# Nanobody recognition of a helix, loop and strand on an SRPBCC protein

The site on this SRPBCC family protein from Gammaproteobacteria posed a problem of mixed chemistry. Acidic side chains lay among aromatic and aliphatic ones, so a binder had to cover greasy surface without stranding polar groups away from water. All structures and binding effects described here were computed, and however plausible, they remain predictions.

Target sequence: MPSKQPTTERSRRHFEREQRIRAAPAAVFPLLCPVREYDWIPEWECRLVYTKSGIAESGCIFQTDREADDGIDTWVISRHEPNRAIAFVRVNKLRVMLYEIELEPLGEDASRLTWRQTVTALDERGDRHVDALREEDFAQTVAKLEALLNDYLG

Starting nanobody (VHH): QVQLQESGGGLVQAGGSLRLSCAASERTDGVLYIGWFRQGPGKEREFAAAIRWKFGITYYADSVKGRFTISRDNDKNTVYLQMNSLKPDDTAVYYCAAQVRPTYSGYFGVDAFQYWGQGTQVTVSS

Computed backbone of the complex, before any changes:
Amino acid sequence: MPSKQPTTERSRRHFEREQRIRAAPAAVFPLLCPVREYDWIPEWECRLVYTKSGIAESGCIFQTDREADDGIDTWVISRHEPNRAIAFVRVNKLRVMLYEIELEPLGEDASRLTWRQTVTALDERGDRHVDALREEDFAQTVAKLEALLNDYLG
Amino acid sequence: QVQLQESGGGLVQAGGSLRLSCAASERTDGVLYIGWFRQGPGKEREFAAAIRWKFGITYYADSVKGRFTISRDNDKNTVYLQMNSLKPDDTAVYYCAAQVRPTYSGYFGVDAFQYWGQGTQVTVSS
């Protein structure tokens, strides 16, 4: 029997998009929260597993159950820098997603948000899932969230 | 802390209609859902209907679907339960409740709601 060669390569994709939001970072950042997203994302639902403050914070854990995700995703907030950045580790049995949002002021009353997503497969089935991800789908999602944020803030 | 006050209960004949009101305090920041529950004689408290506070998305128990309508007055912190085609089995104390902590879609157990009104009696005579 041939020996199994180890491989450290799994399918991996990186996506990045910018948004322009018509509010300063201090007004936008609190909305990037699993509890606050009930206010501006019409079909947002989650299960809040752990948070000391009751809202987004470093180490906050929540879960979502969406059809496209092939089961439950568990999210951990891995970076929480008020008005500047929030990042998530989002995991299911197929893949790990590193998801970052950075905020920059654009004058007094607007923000540039940069959404970054890096997705890495956990096994062979994950490879097929990650290989199927398209940049166009990510772009459409970010554009939809931009519209929803601006509608809520505006 | 949200405070809830039900009103509108009473005695009604089978086939009749009744509208319940739930007045929420002015501090509704953080409310995700307002729901109506009911507890019939000798029964456990059960879900009847819920409304998503911000977007008005509604959910109904199978036993009331098509007969009850939950709604919100956009200008007031008030939720209504319009009950039509009432049956004797609808006799219960009706409670208004608020959910302020996220849970899974479609789960409206009693334990998913953190704040409760005192209840209002609805009695449907045959």

Residues are numbered sequentially along each chain, not by an antibody scheme. Replacements were made only in the nanobody, and each variant was built on and compared with the current lead, initially the starting design.

## CDR2 and CDR3 along the target loop

The first variant combined R52->P + F55->Y in CDR2. R52 had lain against target Y38 and hydrogen-bonded to the backbone of Y38, I41, P42 and W44, while F55 had covered the target stretch from D39 to P42. The pair was predicted to be severely damaging, and no reliable pose emerged. Proline cannot donate hydrogen bonds, a plausible cause, but the tyrosine's share was not separated.

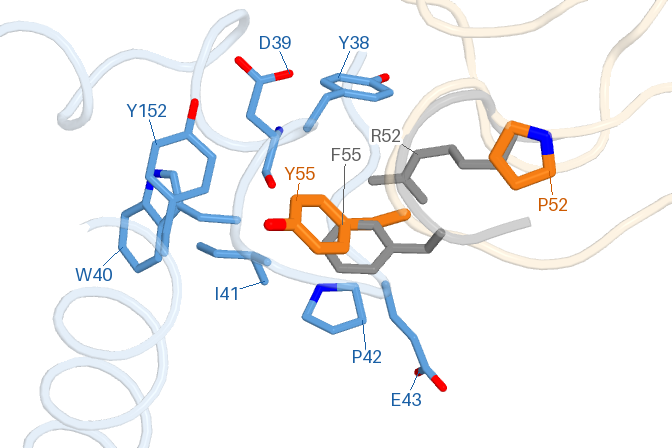
R52->P + F55->Y laid onto the earlier pose near target Y38 to E43 and Y152, with old side chains gray, new ones orange and target residues blue. Only one of the repeated predictions is pictured each time, with dashes for its possible hydrogen bonds; only those that persist from model to model count as bonds in the text.

Y107->R altered a CDR3 residue that had made no consistent contact with the target. This variant was predicted to bind more tightly and became the current lead. R107 lay against target E45, where its positive charge probably suited the carboxylate. The pose also shifted: binder K54 gained a hydrogen bond to the target's D39 backbone, I57 met target P42, and Y104 met target V49. Hydrogen bonds from binder R52, Y59 and T103 to target W44, E45 and C46, respectively, were lost.

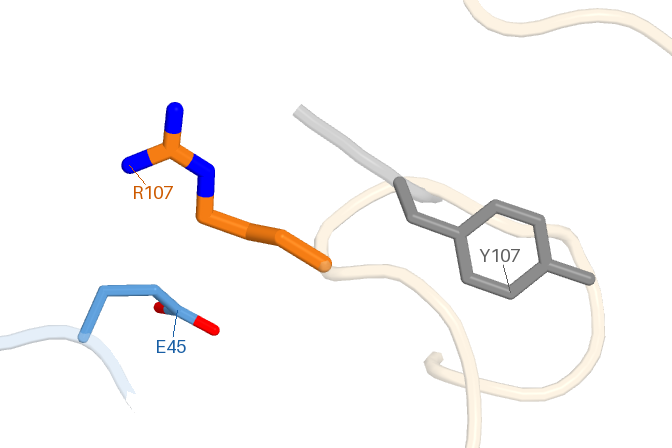
Y107->R beside target E45.

R52->I replaced the arginine that still touched target Y38 and bonded to its backbone. By the model, binding was far less likely, and the nanobody could not be placed with confidence. Isoleucine's short hydrocarbon side chain presumably had nothing to offer a backbone carbonyl.

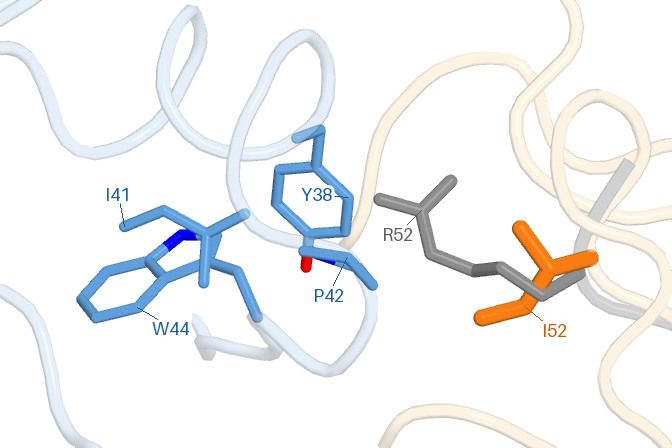
R52->I laid onto the earlier pose, with target Y38, I41, P42 and W44.

Y33->L + F55->L exchanged a CDR1 tyrosine hydrogen-bonded to target E45 and the ring covering target D39 to P42. The combination was predicted to be tolerated, with no clear change, and was not carried forward. L33 had no lasting contact, but L55 covered the same stretch as phenylalanine, suggesting that nonpolar bulk could serve there. Elsewhere, binder R101 reached target L48 and T103 regained its bond to target C46, while binder K54 and R107 lost their partners.

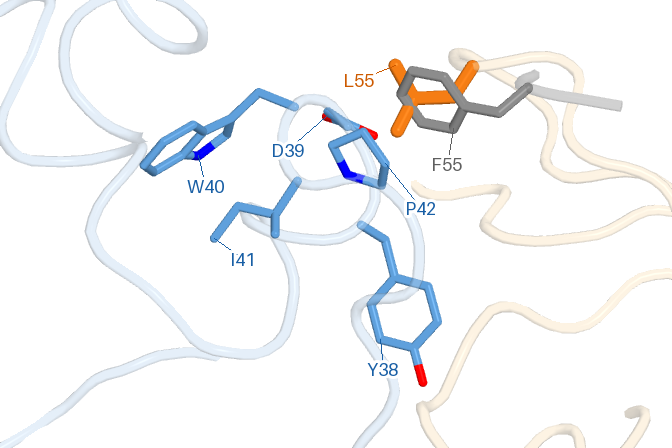
F55->L, one replacement of the pair, against target Y38 to P42.

R52->Y put an aromatic side chain where arginine had bonded to the target's Y38 backbone. Much weaker binding was predicted, with no trustworthy pose. A hydroxyl on a rigid ring was apparently a poor substitute for a charged hydrogen-bond donor on a flexible chain.

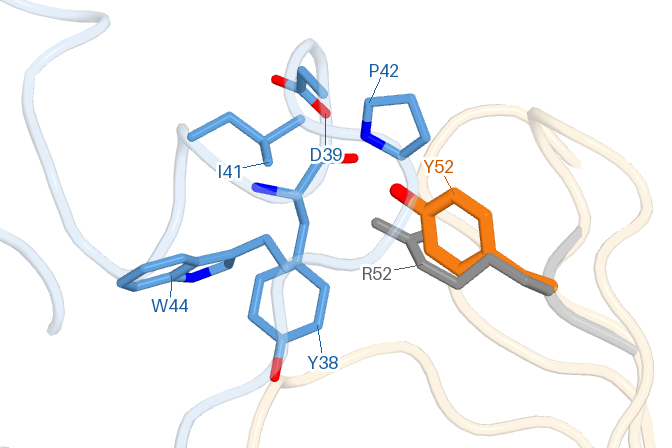
R52->Y laid onto the earlier pose among target Y38, D39, I41, P42 and W44.

## The surroundings of target Y38 and E45

P102->Y + R107->K changed CDR3, where P102 had nestled among target V35, Y38, C46 and L48, and R107 had touched target E45. The model rated this variant far less likely to bind and found no dependable placement. Tyrosine may have crowded the space that proline filled, though the change to lysine could also have contributed.

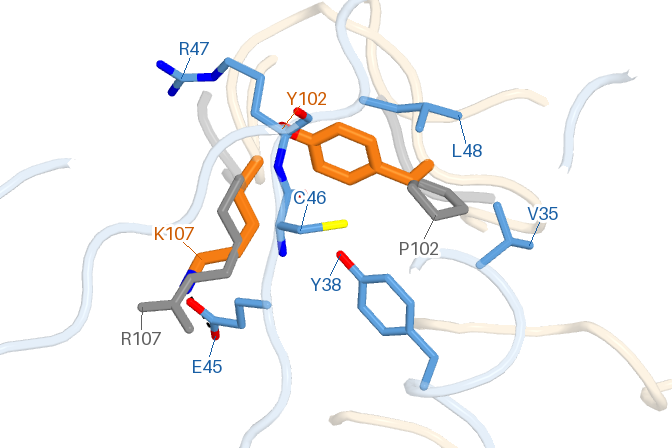
P102->Y + R107->K with target V35, Y38 and E45 to L48.

Y33->F removed the hydroxyl that had hydrogen-bonded to target E45. It was predicted to be damaging. F33 rested against target Y38 and E45, and binder R107 gained a salt bridge to E45. A bare ring beside a carboxylate may have been unfavorable. The missing hydrogen bond was an incomplete explanation, since the tolerated variant containing L33 had lacked it too.

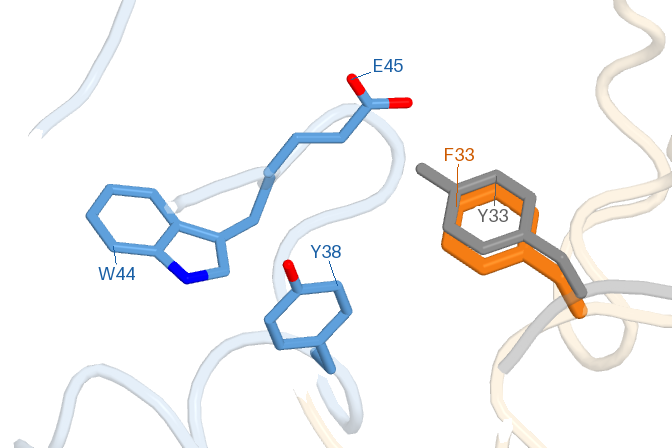
Y33->F near target Y38, W44 and E45.

In R52->Y + I57->V, the arginine bonded to the target's Y38 backbone was replaced along with a CDR2 isoleucine touching target P42. Predicted binding weakened greatly, and the pose was unresolved. R52->Y had done as much alone, so little could be learned about valine.

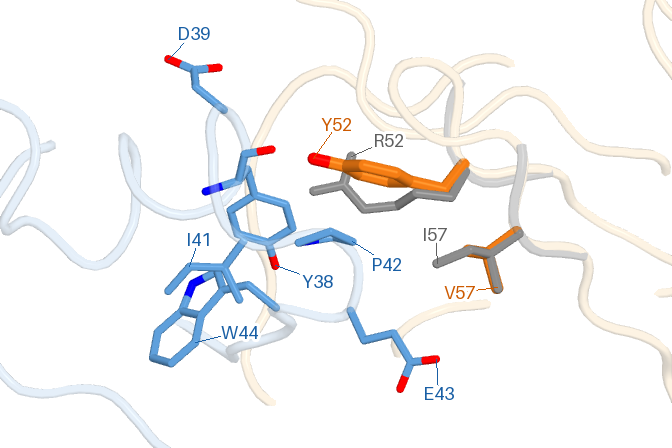
R52->Y + I57->V laid onto the earlier pose, with target Y38, D39 and P42 among the residues drawn.

L32->I + Q99->R involved a CDR1 leucine touching target Y38 and a CDR3 glutamine with no persistent contact. The variant was predicted to bind much more tightly and took over as the current lead. I32 kept the contact with Y38. R99 hydrogen-bonded to Y38 and formed a salt bridge with target E45, as did binder R107. The new polar contacts offered a likely explanation, but neither replacement was tested alone.

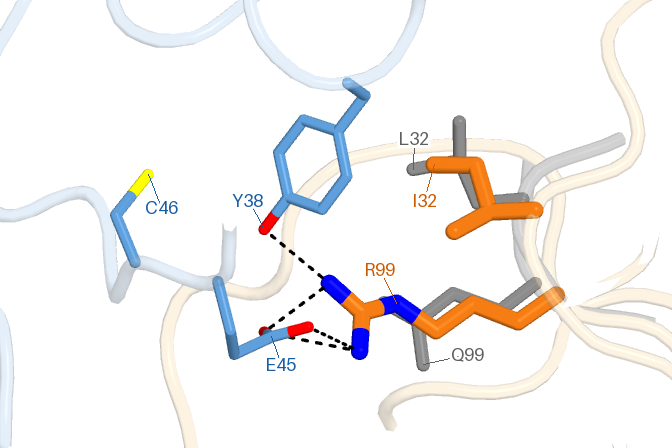
L32->I + Q99->R around target Y38, E45 and C46.

## The target strand and the flanks of the loop

T103->F changed a CDR3 residue whose backbone was by then hydrogen-bonded to that of target L48. It was predicted to be tolerated, about level with the current lead, and was not kept. F103 preserved that bond and lay along target E45, C46 and R47, while binder P102 regained contact with C46. The extra surface brought no evident benefit, suggesting that this position contributed mainly through its backbone.

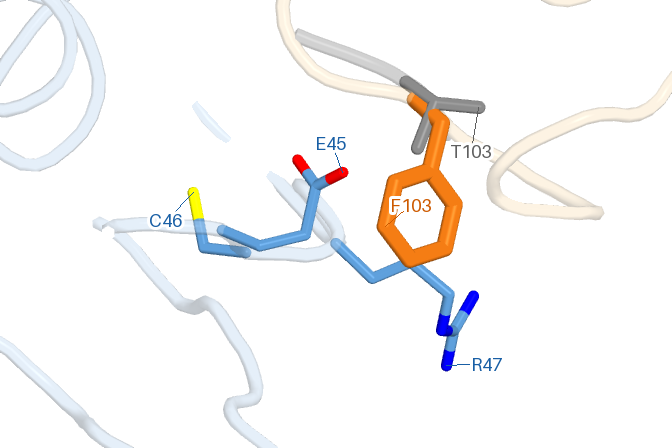
T103->F alongside target E45, C46 and R47.

I57->K introduced a positive charge where isoleucine had touched target P42 and E43. By the model, the variant was less likely to bind. Despite the nearby glutamate, K57 found no stable partner. A nonpolar contact with the proline ring seemed to be worth more than a possible ion pair.

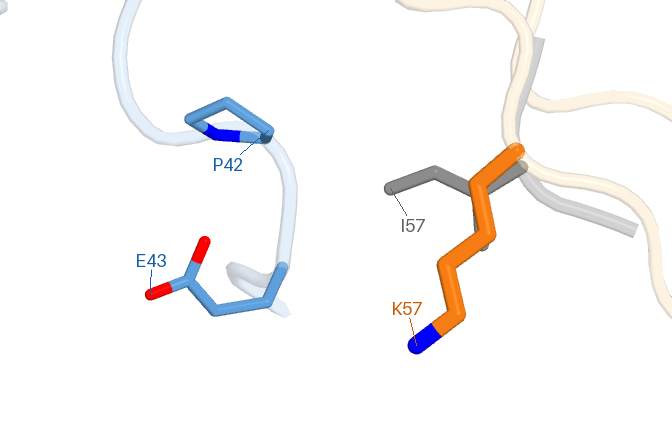
I57->K near target P42 and E43.

Y104->R replaced a CDR3 ring that had rested on target L48 and V49. Weaker binding was predicted. R104 only grazed target R47 and L48, and binder R52 lost its bond to the target's I41 backbone. Arginine probably covered this greasy strand poorly and may have been repelled by R47.

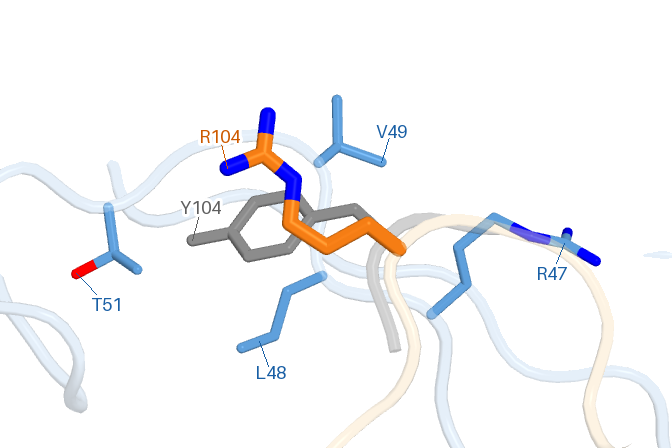
Y104->R by target R47, L48, V49 and T51.

R107->L took the charge from a residue that had touched target E45 and formed a salt bridge with it. The replacement was predicted to be damaging. L107 still touched E45 but could not pair with it. Together with arginine's earlier advantage over tyrosine, this suggested a preference for positive charge here.

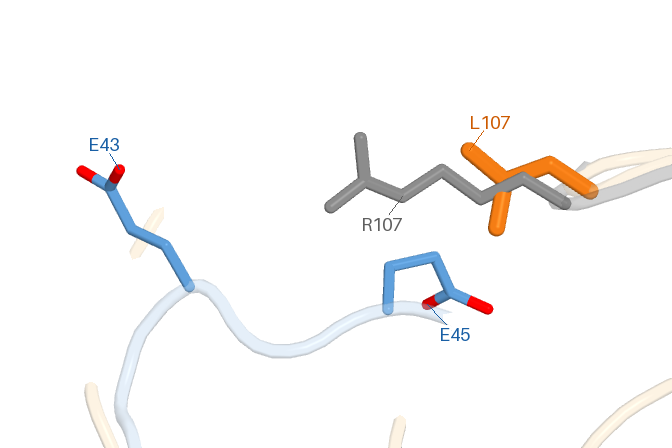
R107->L with target E43 and E45.

## The loop backbone and its neighbors

R52->W substituted a large ring system for the arginine that lay against target Y38 and bonded to the backbone of Y38, I41 and P42. The variant was far less likely to bind, by the model, and had no credible pose. Tryptophan's rigid indole probably could not reach the carbonyls as the guanidinium had.

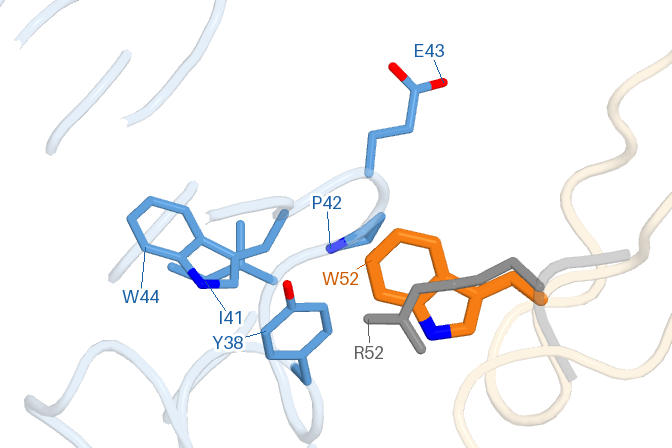
R52->W among target Y38 and I41 to W44.

F55->P altered the side chain spanning target D39, W40, I41 and P42. It was predicted to be highly damaging. P55 touched only P42, and binder K54 and I57 lost their contacts with target D39 and P42. Binder R52 let go of the target's I41 backbone and engaged E43 and W44. Unlike leucine, proline seemed too short to cover the stretch, and it may have distorted CDR2.

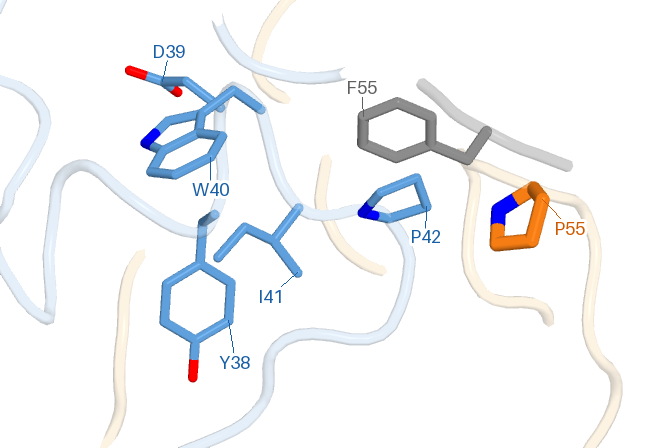
F55->P against target Y38 to P42.

R99->D reversed the charge of the residue linking target Y38 and E45. This variant was predicted to bind more weakly. D99 held neither partner, and new contacts from binder R52 to the target's W44 backbone and from K54 to target D39 did not compensate. The result supported a role for R99, although repulsion between aspartate and E45 could have added to the loss.

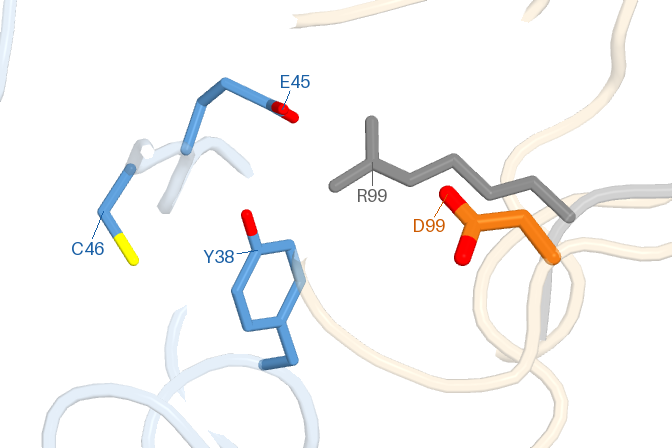
R99->D near target Y38, E45 and C46.

G109->A added a methyl group at a CDR3 position with no regular target contact. It was predicted to be advantageous, and the variant became the current lead. A109 made no lasting contact either, and binder R107 lost its salt bridge while still touching target E45. The contacts did not explain the gain, though alanine may have made CDR3 less flexible.

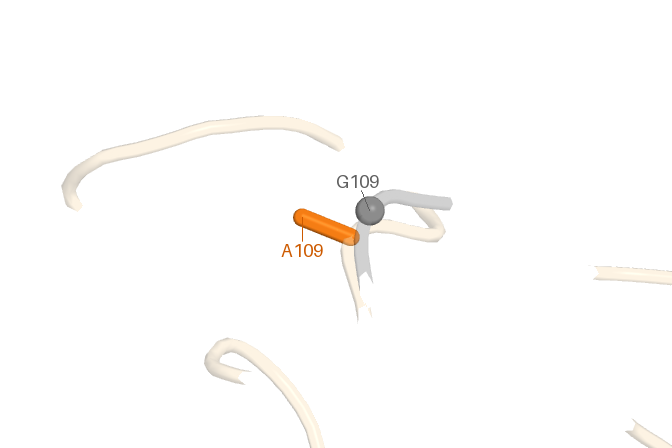
G109->A, with no target residue close enough to be drawn.

R52->I + T103->M replaced the arginine bonded to the target's Y38, I41 and P42 backbone and the threonine paired with the backbone of target L48. The model predicted far weaker binding. I52 touched only target E43, and M103 merely brushed target E45 and C46. Binder K54 met target D39 and Y152, and Y59 bonded to target E43, but binder I57, P102 and Y104 each lost a nonpolar contact. R52->I, which had been severely damaging alone, was the likelier cause.

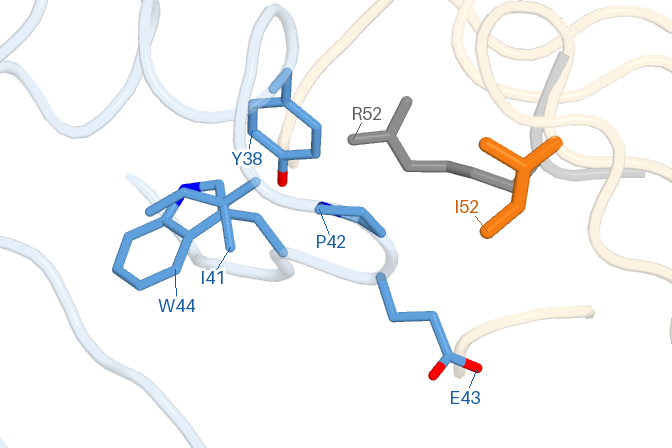
R52->I, one replacement of the pair, with target Y38 and I41 to W44.

## The whole interface

The best design carried L32->I + Q99->R + Y107->R + G109->A. It was predicted to bind much more tightly than the starting nanobody, with a confidently modelled interface.

Final sequence: QVQLQESGGGLVQAGGSLRLSCAASERTDGVIYIGWFRQGPGKEREFAAAIRWKFGITYYADSVKGRFTISRDNDKNTVYLQMNSLKPDDTAVYYCAARVRPTYSGRFAVDAFQYWGQGTQVTVSS

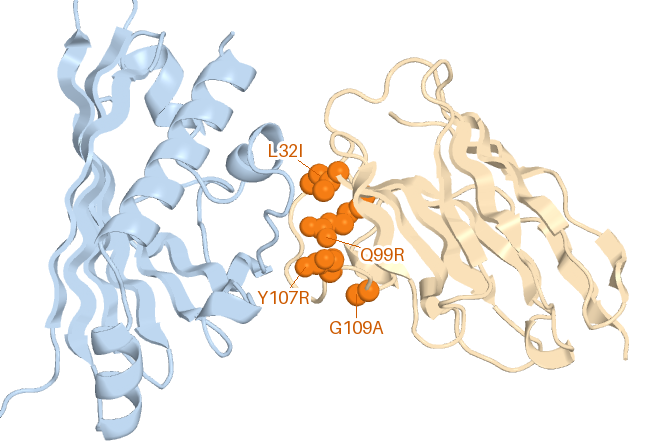
The final complex, with the target pale blue, the binder pale orange and side chains that differ from the start as orange spheres.

The predictions favored arginine at binder position 52, bonding to the target backbone at Y38, I41 and P42. Every variant that replaced it fared far worse. Around target E45, they favored positive charge and hydrogen-bond donors, supplied by binder R99, R107 and Y33, with R99 also reaching target Y38.

Nonpolar contacts surrounded these polar ones. The model favored a sizeable hydrophobic side chain at binder 55 over target D39 to P42, isoleucine at 57 against target P42, and tyrosine at 104 on target L48 and V49. Binder I32 and compact P102 lay against target Y38, although neither was varied alone. Position 103 paired with the target strand through its backbone and accepted phenylalanine, and alanine was preferred to glycine at 109.

The predictions argued against proline at binder 55, phenylalanine at 33, an acid at 99 and leucine at 107. They also disfavored lysine at 57 and arginine at 104: despite the site's acidity, added positive charge was favored beside target E45 but not where it displaced a nonpolar contact.